# Interface edits in a minibinder against a BadF/BadG/BcrA/BcrD-type ATPase

The target is a bacterial protein containing a BadF/BadG/BcrA/BcrD-type ATPase domain. Its binding site spans exposed strands, nearby loops and a helix rich in basic residues.

Target sequence: MRYALGVDGGNSKTHALVVDESGQSLGFGHSGGGNHQTRGFKAARREIERATGTAIRKASLSKQPLDMGCFCLAGADLPEDYAMLQEAMEDLGLTKTTLIKNDTIAALRAGLTRSWGVVIICGSGFNAAGRAPDGREIVLPGLGPESGDWGGGGMLSQEMIRMVMRAWDGRGKPTLLTQFVLQALQAPSEEVLLSRLYHEEIRRSRLLELVPLLFEAAEAGDEVARELVIQMGSEVGITALAIIRRLGLELEDVEVILGGSVFKGKGSLLLDTINRVVHARAPRARVIKPRFEPVVGAALLALEAMGVNADEQLYKILASTLPERLVITSTGLAPLPGDPNYRMENRA

Starting 92-residue minibinder: LDFDRLNDDDADIRAVLDSLSGPGDLLAFNRRFLASIRANGSVDPDDAVNLLYALLEAFEDYYRDDPAYRRAKRLADAYNDEVYDAERAEER

Predicted starting complex, target first:
């Protein structure tokens, strides 16, 4: 029996998953952020070591190196990052063979039903990647406007505020966003909100919390909110098409995976817009939401690197043995207090 | 909730999360849970670590800057350090 280790080392959390070559999930570990560029190398390595240690112990496999490891790390950007991370992960002695990938590739693989496709990730930022059947990969830089991005939670929250201020001074249409933003930020007026923004009294992370309200307003029929959601959907579609074209997949049944918290927004307007834009140039493409958390993608990449085919039977075993919280499309879980849908439902 | 039987099973995670209304409740839970498991030692340390981080992840997107959330995270991080240090001492 051969064993694989998948690791998803993000900015704020690290997940580790041990699977066997049949696709059975054997152990899971969870720790703090594993990005050496935001935490420092020593702290990031420690968090990776904690999560992997827990996963391996829960699998009862601590005696010998696992056959393959795929470490998908948010800090793996430049060639020197890959070289340094390769050495550091090999030094842990956890795996006979060790692969370093960027964390966007884990998210891509976790959403795919096969080894090729496209992913768009919208959390606070905007990230995109693709793989072709022949193994070519494209990873967009994801550096914000400087790298051509329009979208993600950070930019959406700024646009919401811009629409509120434009409605206030007469440059824009009245909008439900005014009420929603002022209430969420506990500002009695646009004038007070502007003052707090000018004096930098509202943290960026606090502004990110506005994004679910955009979707609520759009679902309530607010024209300004709907236009912004449509613009976001168009940008996602354009980005997916650019990657599809560069990989030569326009005529294929390519999967386009939508990951990250922005795509958890209420209603279908965003997804409908993305579908419309993508299908205009890639009529066989399938826009789908991911089924698994990115660490499952890292485990699948490790399995594939040691020659295991991720066929229908492997996916069935994997899905039935994973911790349920790693299965995104599991409809058995009620919204949780941290979930945008839980808070929206309980605000009424 | 029976702190002595909690682990990282999805049912336990869900039950704990359903009992919490915000980051203040998360902090209170972390304090009580850690005190309980340190007093009687009935919960597997790896299960406890996984549970604590699962709860933090559920709150992080909206509460990462909340003072109660940050304190809850520091408690979980400190316990994780204890488990890590104990495991490395045994490896020697």
């Amino acid at each position: 029996m051969r064993y694989a280790l998948g690791v998803d080392g993000g900015n704020s959390k690290t997940h580790a998953l041990v699977v066997d070559e049949s696709g059975q999930s054997l152990g899971f570990g969870h720790s703090g952020g594993g990005n050496h560029q935001t935490r420092g190398f020593k702290a990031a390595r420690r968090e990776i070591e904690r999560a992997t240690g827990t996963a391996i112990r829960k699998a009862s496999l601590s005696k010998q190196p696992l056959d393959m490891g795929c470490f998908c790390l948010a800090g793996a950007d430049l060639p020197e990052d890959y070289a340094m991370l390769q050495e550091a992960m090999e030094d842990l002695g956890l795996t006979k063979t060790t692969l370093i990938k960027n964390d966007t590739i884990a998210a891509l693989r976790a959403g795919l039903t096969r080894s090729w496709g496209v992913v768009i990730i919208c959390g606070s930022g905007f990230n995109a990647a693709g793989r072709a059947p022949d193994g070519r990969e494209i990873v967009l830089p994801g550096l914000g406007p400087e790298s051509g991005d329009w979208g993600g939670g950070g930019m959406l929250s700024q646009e919401m505020i811009r629409m509120v201020m434009r409605a206030w001074d007469g440059r824009g249409k009245p909008t439900l966003l005014t009420q929603f933003v002022l209430q969420a930020l506990q500002a009695p007026s646009e004038e007070v909100l502007l003052s707090r923004l000018y004096h930098e009294e509202i943290r960026r992370s606090r502004l990110l919390e506005l994004v679910p309200l955009l979707f609520e307003a759009a679902e309530a029929g607010d024209e300004v909110a709907r236009e912004l959601v449509i613009q976001m959907g168009s940008e996602v579609g354009i980005t997916a098409l650019a990657i599809i074209r560069r990989l030569g997949l326009e005529l294929e049944d390519v999967e386009v995976i939508l990951g990250g918290s922005v795509f958890k927004g209420k209603g279908s307007l965003l997804l409908d817009t993305i579908n419309r834009v993508v299908h205009a140039r890639a009529p066989r493409a399938r826009v789908i939401k991911p089924r698994f958390e990115p660490v499952v993608g890292a485990a699948l990449l490790a399995l594939e690197a040691m020659g295991v085919n991720a066929d229908e039977q492997l996916y069935k075993i994997l899905a039935s043995t994973l911790p349920e919280r790693l299965v995104i499309t599991s409809t058995g879980l009620a919204p949780l207090p941290g979930d945008p849908n839980y808070r929206m439902e309980n605000r009424a | 909730l029976d702190f002595d039987r909690l682990n990282d099973d999805d049912a336990d995670i869900r039950a704990v999360l359903d009992s919490l209304s915000g980051p203040g409740d998360l902090l209170a839970f972390n304090r009580r849970f850690l005190a309980s498991i340190r007093a009687n030692g009935s919960v597997d340390p790896d299960d406890a670590v996984n549970l604590l981080y699962a709860l933090l992840e559920a709150f992080e997107d909206y509460y990462r800057d909340d003072p109660a959330y940050r304190r809850a995270k520091r408690l979980a991080d400190a316990y994780n350090d204890e488990v890590y240090d104990a495991e490395r001492a045994e490896e020697r």

Binder helix 3 initially lies against the strands, while helix 4 faces target R46, R50 and R57. All structures and outcomes here come from computation, not experiment. Each variant is made from and compared with the current lead, at first the starting design.

Variant 1. Y53N replaces a helix 3 tyrosine that rests against target H30 and S31. In the model, it appears to leave the binder far worse at binding. No reliable pose emerges, but asparagine is probably too small to cover the strand as the ring does.

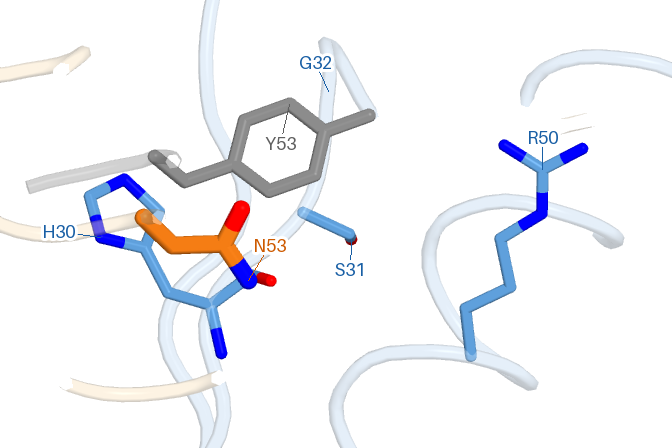
Y53N near target H30, S31, G32 and R50, with the old side chain gray, the new one orange and target residues blue. Only one of the repeated predictions is pictured each time, with dashes for its possible hydrogen bonds; the description keeps to bonds found in a majority of the models.

Variant 2. Y63L changes a helix 3 tyrosine that only grazes target E209. Predicted affinity turns out much lower. The binder cannot be placed with confidence, and so slight an original contact does not explain the loss.

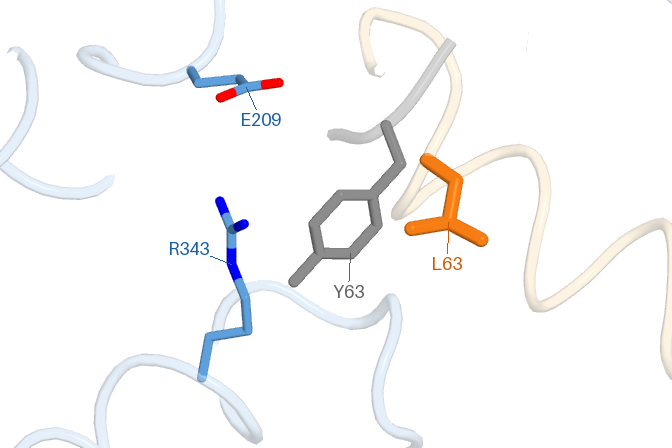
Y63L with target E209 and R343.

Variant 3. A54K lengthens a helix 3 residue that sits against target R325. Predicted binding deteriorates sharply. The new contacts are uncertain; lysine may crowd this space and be repelled by the arginine.

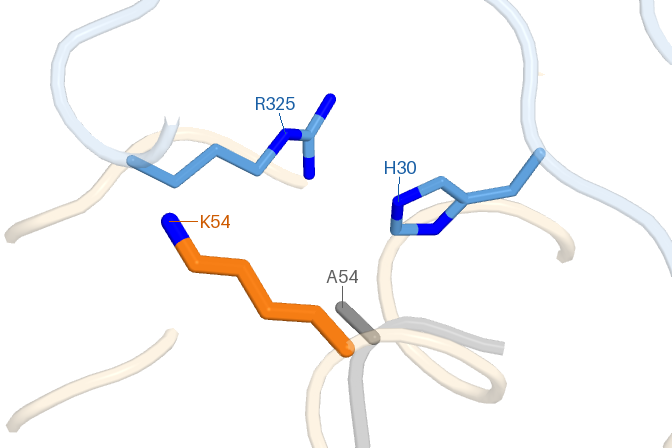
A54K with target H30 and R325.

Variant 4. Y53Q/E57Q/Y62N alters helix 3. Y53 covers target H30 and S31, and Y62 lies against target E209, P212, G338 and P340. E57 forms salt bridges with target K13 and R325 and a hydrogen bond with target H15. Modelled binding is diminished, and no dependable pose results. Lost ring packing and lost charge pairing are both plausible causes.

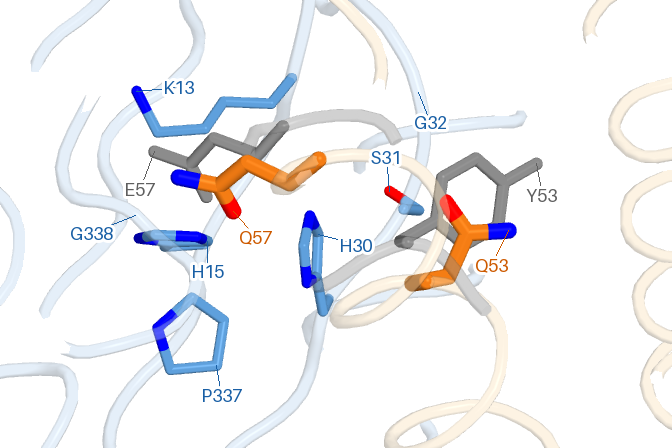
E57Q and Y53Q near target K13, H15, H30 and S31.

Variant 5. D61A removes a helix 3 carboxylate that brushes target S261. The change is predicted to hurt binding badly. The variant's placement is unresolved, and the contacts offer no clear reason.

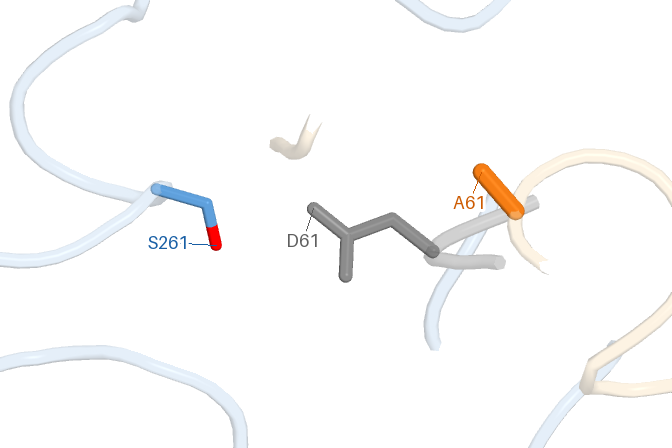
D61A with target S261.

Variant 6. N50W replaces a helix 3 asparagine that hydrogen-bonds to the backbone of target F28 and H30. With it in the binder, computed affinity falls steeply. No trustworthy complex is obtained, but a bulky indole is unlikely to reproduce the amide's pairing with the strand.

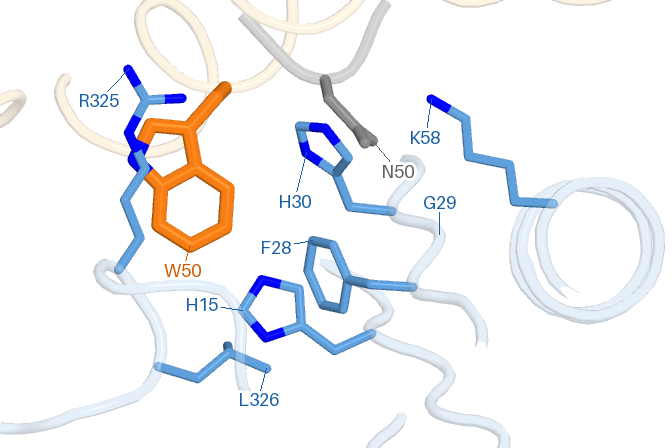
N50W near target F28, G29, H30 and R325.

Variant 7. N50E/Y63F/Y84F changes the same asparagine and removes two hydroxyls. Y63 skims target E209, while Y84 on helix 4 leans on target R46 and R50 and hydrogen-bonds to target E49. The modelled binder appears far worse at binding and has no settled pose. Glutamate cannot donate a hydrogen bond as asparagine does, which may contribute, although the edits cannot be separated.

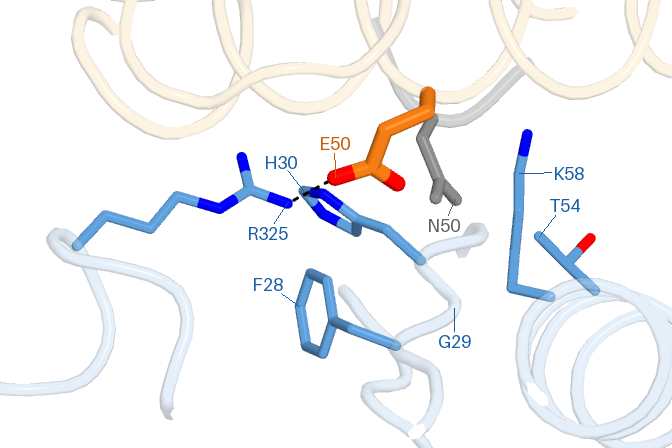
N50E near target F28, G29, H30 and K58.

Variant 8. N80S shortens a helix 4 residue lying against target R50. Predicted affinity turns out much higher, and this variant becomes the current lead. The serine hydrogen-bonds to target R50, and binder D46 gains a hydrogen bond to target T54. The smaller side chain may let the binder settle better against the basic helix.

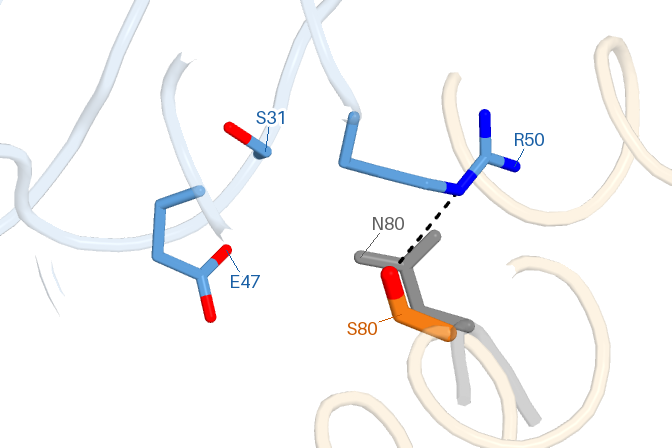
N80S with target S31, E47 and R50.

Variant 9. D18E/F59I/E60R spans two helices. D18 on helix 1 has no lasting target contact; on helix 3, F59 rests on target P337 and E60 hydrogen-bonds to target S12. Binding is expected to deteriorate greatly. The pose is uncertain, though an arginine near target K13 or the loss of the phenyl ring could be responsible.

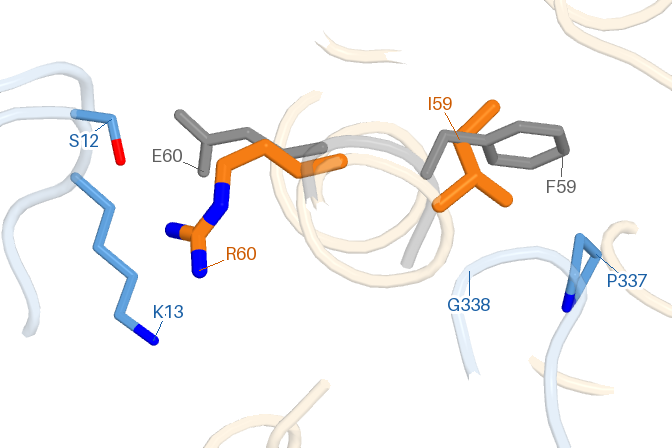
E60R and F59I with target S12, K13, P337 and G338.

Variant 10. S21R alters a loop residue with no persistent target contact. Predicted binding is essentially unaffected, and the edit is not kept. The arginine also finds no steady partner, which probably explains the neutral result.

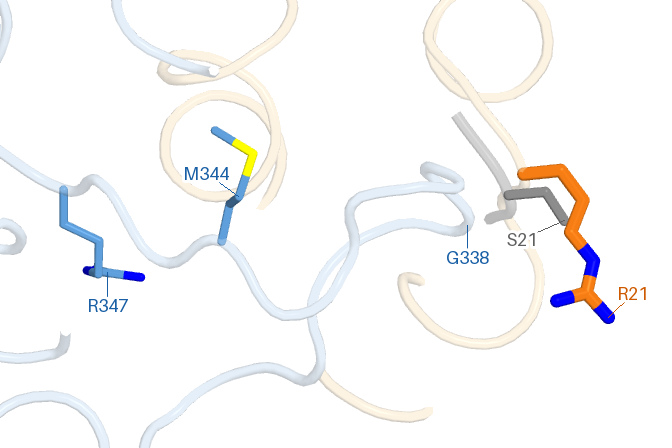
S21R with target G338, M344 and R347.

Variant 11. In V49W/Y62N/V83E, V49 on helix 3 originally grazes target H30, Y62 covers target G338, D339 and P340, and V83 on helix 4 has no regular partner. The change hurts computed binding severely. W49 reaches target R50, which E83 brushes and with which binder S80 gains a backbone hydrogen bond, but N62 leaves the target loop. That loss or the tryptophan's bulk may contribute; neither is isolated.

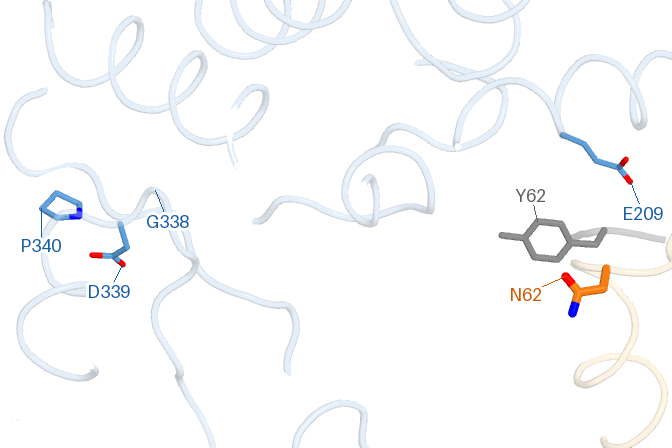
Y62N with target E209, G338, D339 and P340.

Variant 12. D10E/E57Q/E60Y changes three acidic residues. D10 on helix 1 hydrogen-bonds to the backbone of target E324, E57 pairs with target K13 and R325, and E60 bonds to target S12. With these edits, predicted affinity falls sharply, and no convincing pose remains. Both variants containing E57Q fare worse, which suggests, without establishing, that this charge matters.

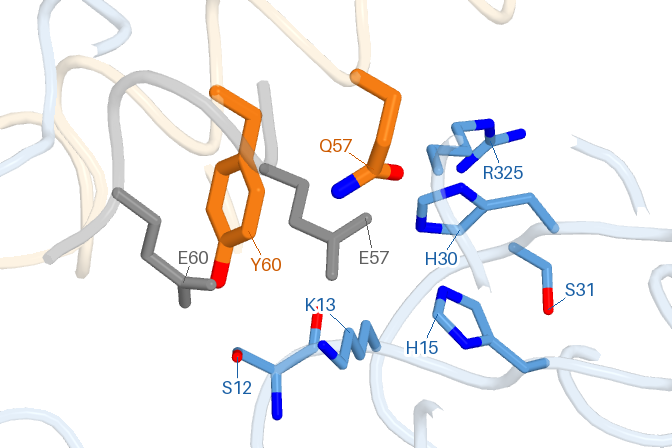
E57Q and E60Y near target S12, K13, H15 and R325.

Variant 13. V49I/Y62R/Y63L edits helix 3, where V49 lightly touches target H30, Y62 lies on target G338 to P340, and Y63 grazes target P337. In the model, it appears to leave the binder better at binding, and it becomes the current lead. The pose shifts: I49 skims target H30, T54 and R57, while R62 and L63 have no stable contacts. Binder D10, D46 and N50 gain packing against target R325, R57 and F28, respectively. Binder D10 and R14 lose their polar bonds to target E324, as does D46 to target T54. The gain may come from this reseating. Y63L, harmful alone in variant 2, is evidently tolerated in this background.

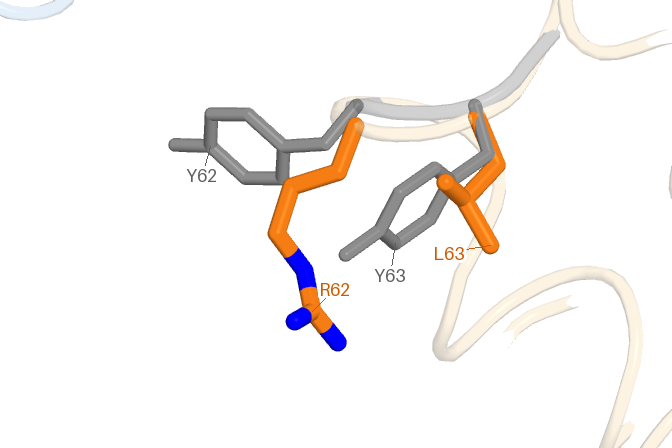
Y62R and Y63L, with the old binder laid onto the new pose and no target residue close enough to draw.

Variant 14. A28R/Y84M/R88K changes residues that now have little contact. A28 on helix 2 and R88 on helix 4 lack steady partners, and Y84 just reaches target R57. Computed affinity turns out higher, making this the current lead. M84 settles against target R50, K88 sits near the like-charged target R46, and R28 stays unengaged. Binder E60 gains a salt bridge with target R39, which is no longer close to binder K73. Flexible methionine packing and better charge pairing there may both help, but no single edit can be credited.

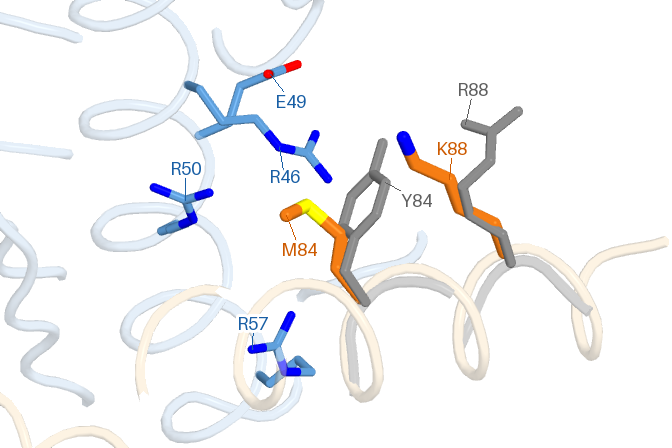
Y84M and R88K with target R46, E49, R50 and R57.

Variant 15. E60Q/R62E/D81N alters three charges. E60 touches target S12 and pairs with target R39, R62 brushes target R203 and E209, and D81 on helix 4 pairs with target R46 and R50. Predicted binding deteriorates. Q60 hydrogen-bonds to target S12, N81 to target R46 and R50, and E62 makes a backbone hydrogen bond with target R203. Binder K73 again approaches target R39. Neutral hydrogen bonds probably compensate poorly for the lost salt bridges.

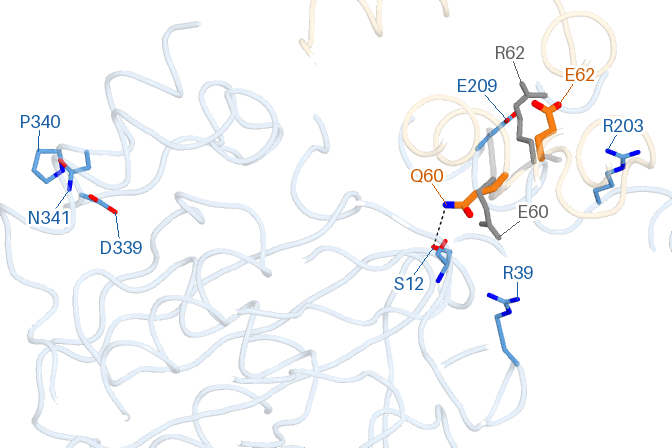
R62E and E60Q near target S12, R39, R203 and E209.

Variant 16. In R14L/D46Y/D85Q, R14 on helix 1 has no steady partner and D85 on helix 4 grazes target R46. D46 on helix 3 nestles against target T54, R57 and K58, forming a salt bridge with the arginine. The change is predicted to hurt binding greatly. The pose shifts, Y46 lies on target H30, and L14 and Q85 are unengaged. Binder E60 and D81 lose their salt bridges with target R39 and R46, and S80 its packing against target R50. Replacing a small acid with a ring plausibly displaces the binder, though D46Y is not tested alone.

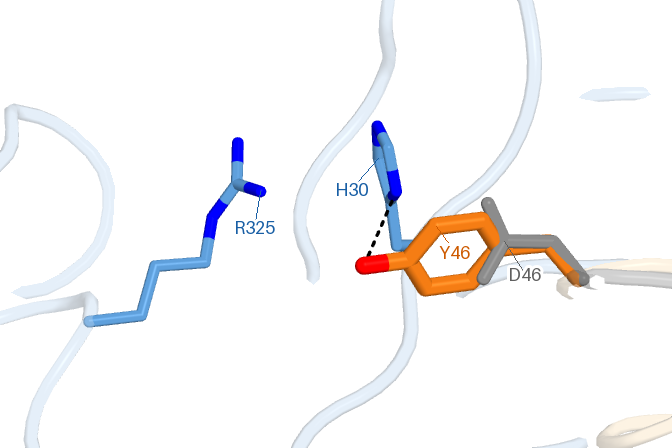
D46Y with target H30 and R325.

The best design is variant 14, carrying A28R/V49I/Y62R/Y63L/N80S/Y84M/R88K. It has a confidently modelled interface and is predicted to bind far better than the starting design.

Final sequence: LDFDRLNDDDADIRAVLDSLSGPGDLLRFNRRFLASIRANGSVDPDDAINLLYALLEAFEDRLRDDPAYRRAKRLADAYSDEVMDAEKAEER

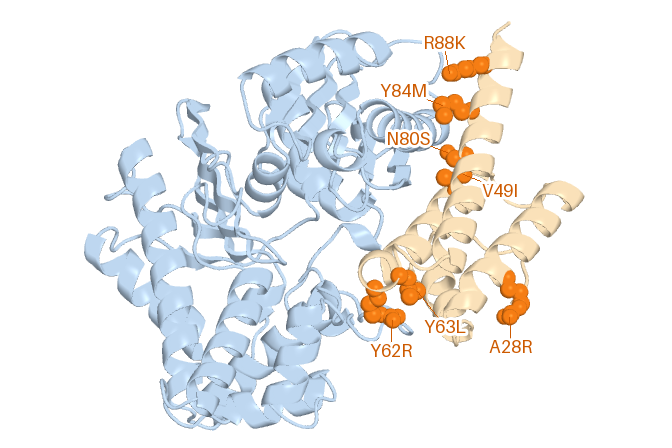
The final complex, with the target pale blue, the binder pale orange and side chains that differ from the start as orange spheres.

The predictions favor acidic side chains facing this target's basic residues. Binder D8 and D47 pair with target K58, D46 and E87 with target R57, and D77 and D81 with target R50, with D81 also reaching target R46. Binder E57 and E60 pair with target K13 and R39. Along the target strand, the predictions favor a small amide at binder position 50, an aromatic ring at 53 and a small residue at 54. Opposite target R50, serine at position 80 gives the only gain traced to a single edit, and methionine at 84 fits as part of a combination.

They disfavor bulk or charge at position 50, lysine at 54, and combinations that remove the paired acids. Binder D61 is worth retaining despite its slight contact, while positions 62 and 63 can give up their rings in a suitable background and are best judged together with the edits around them.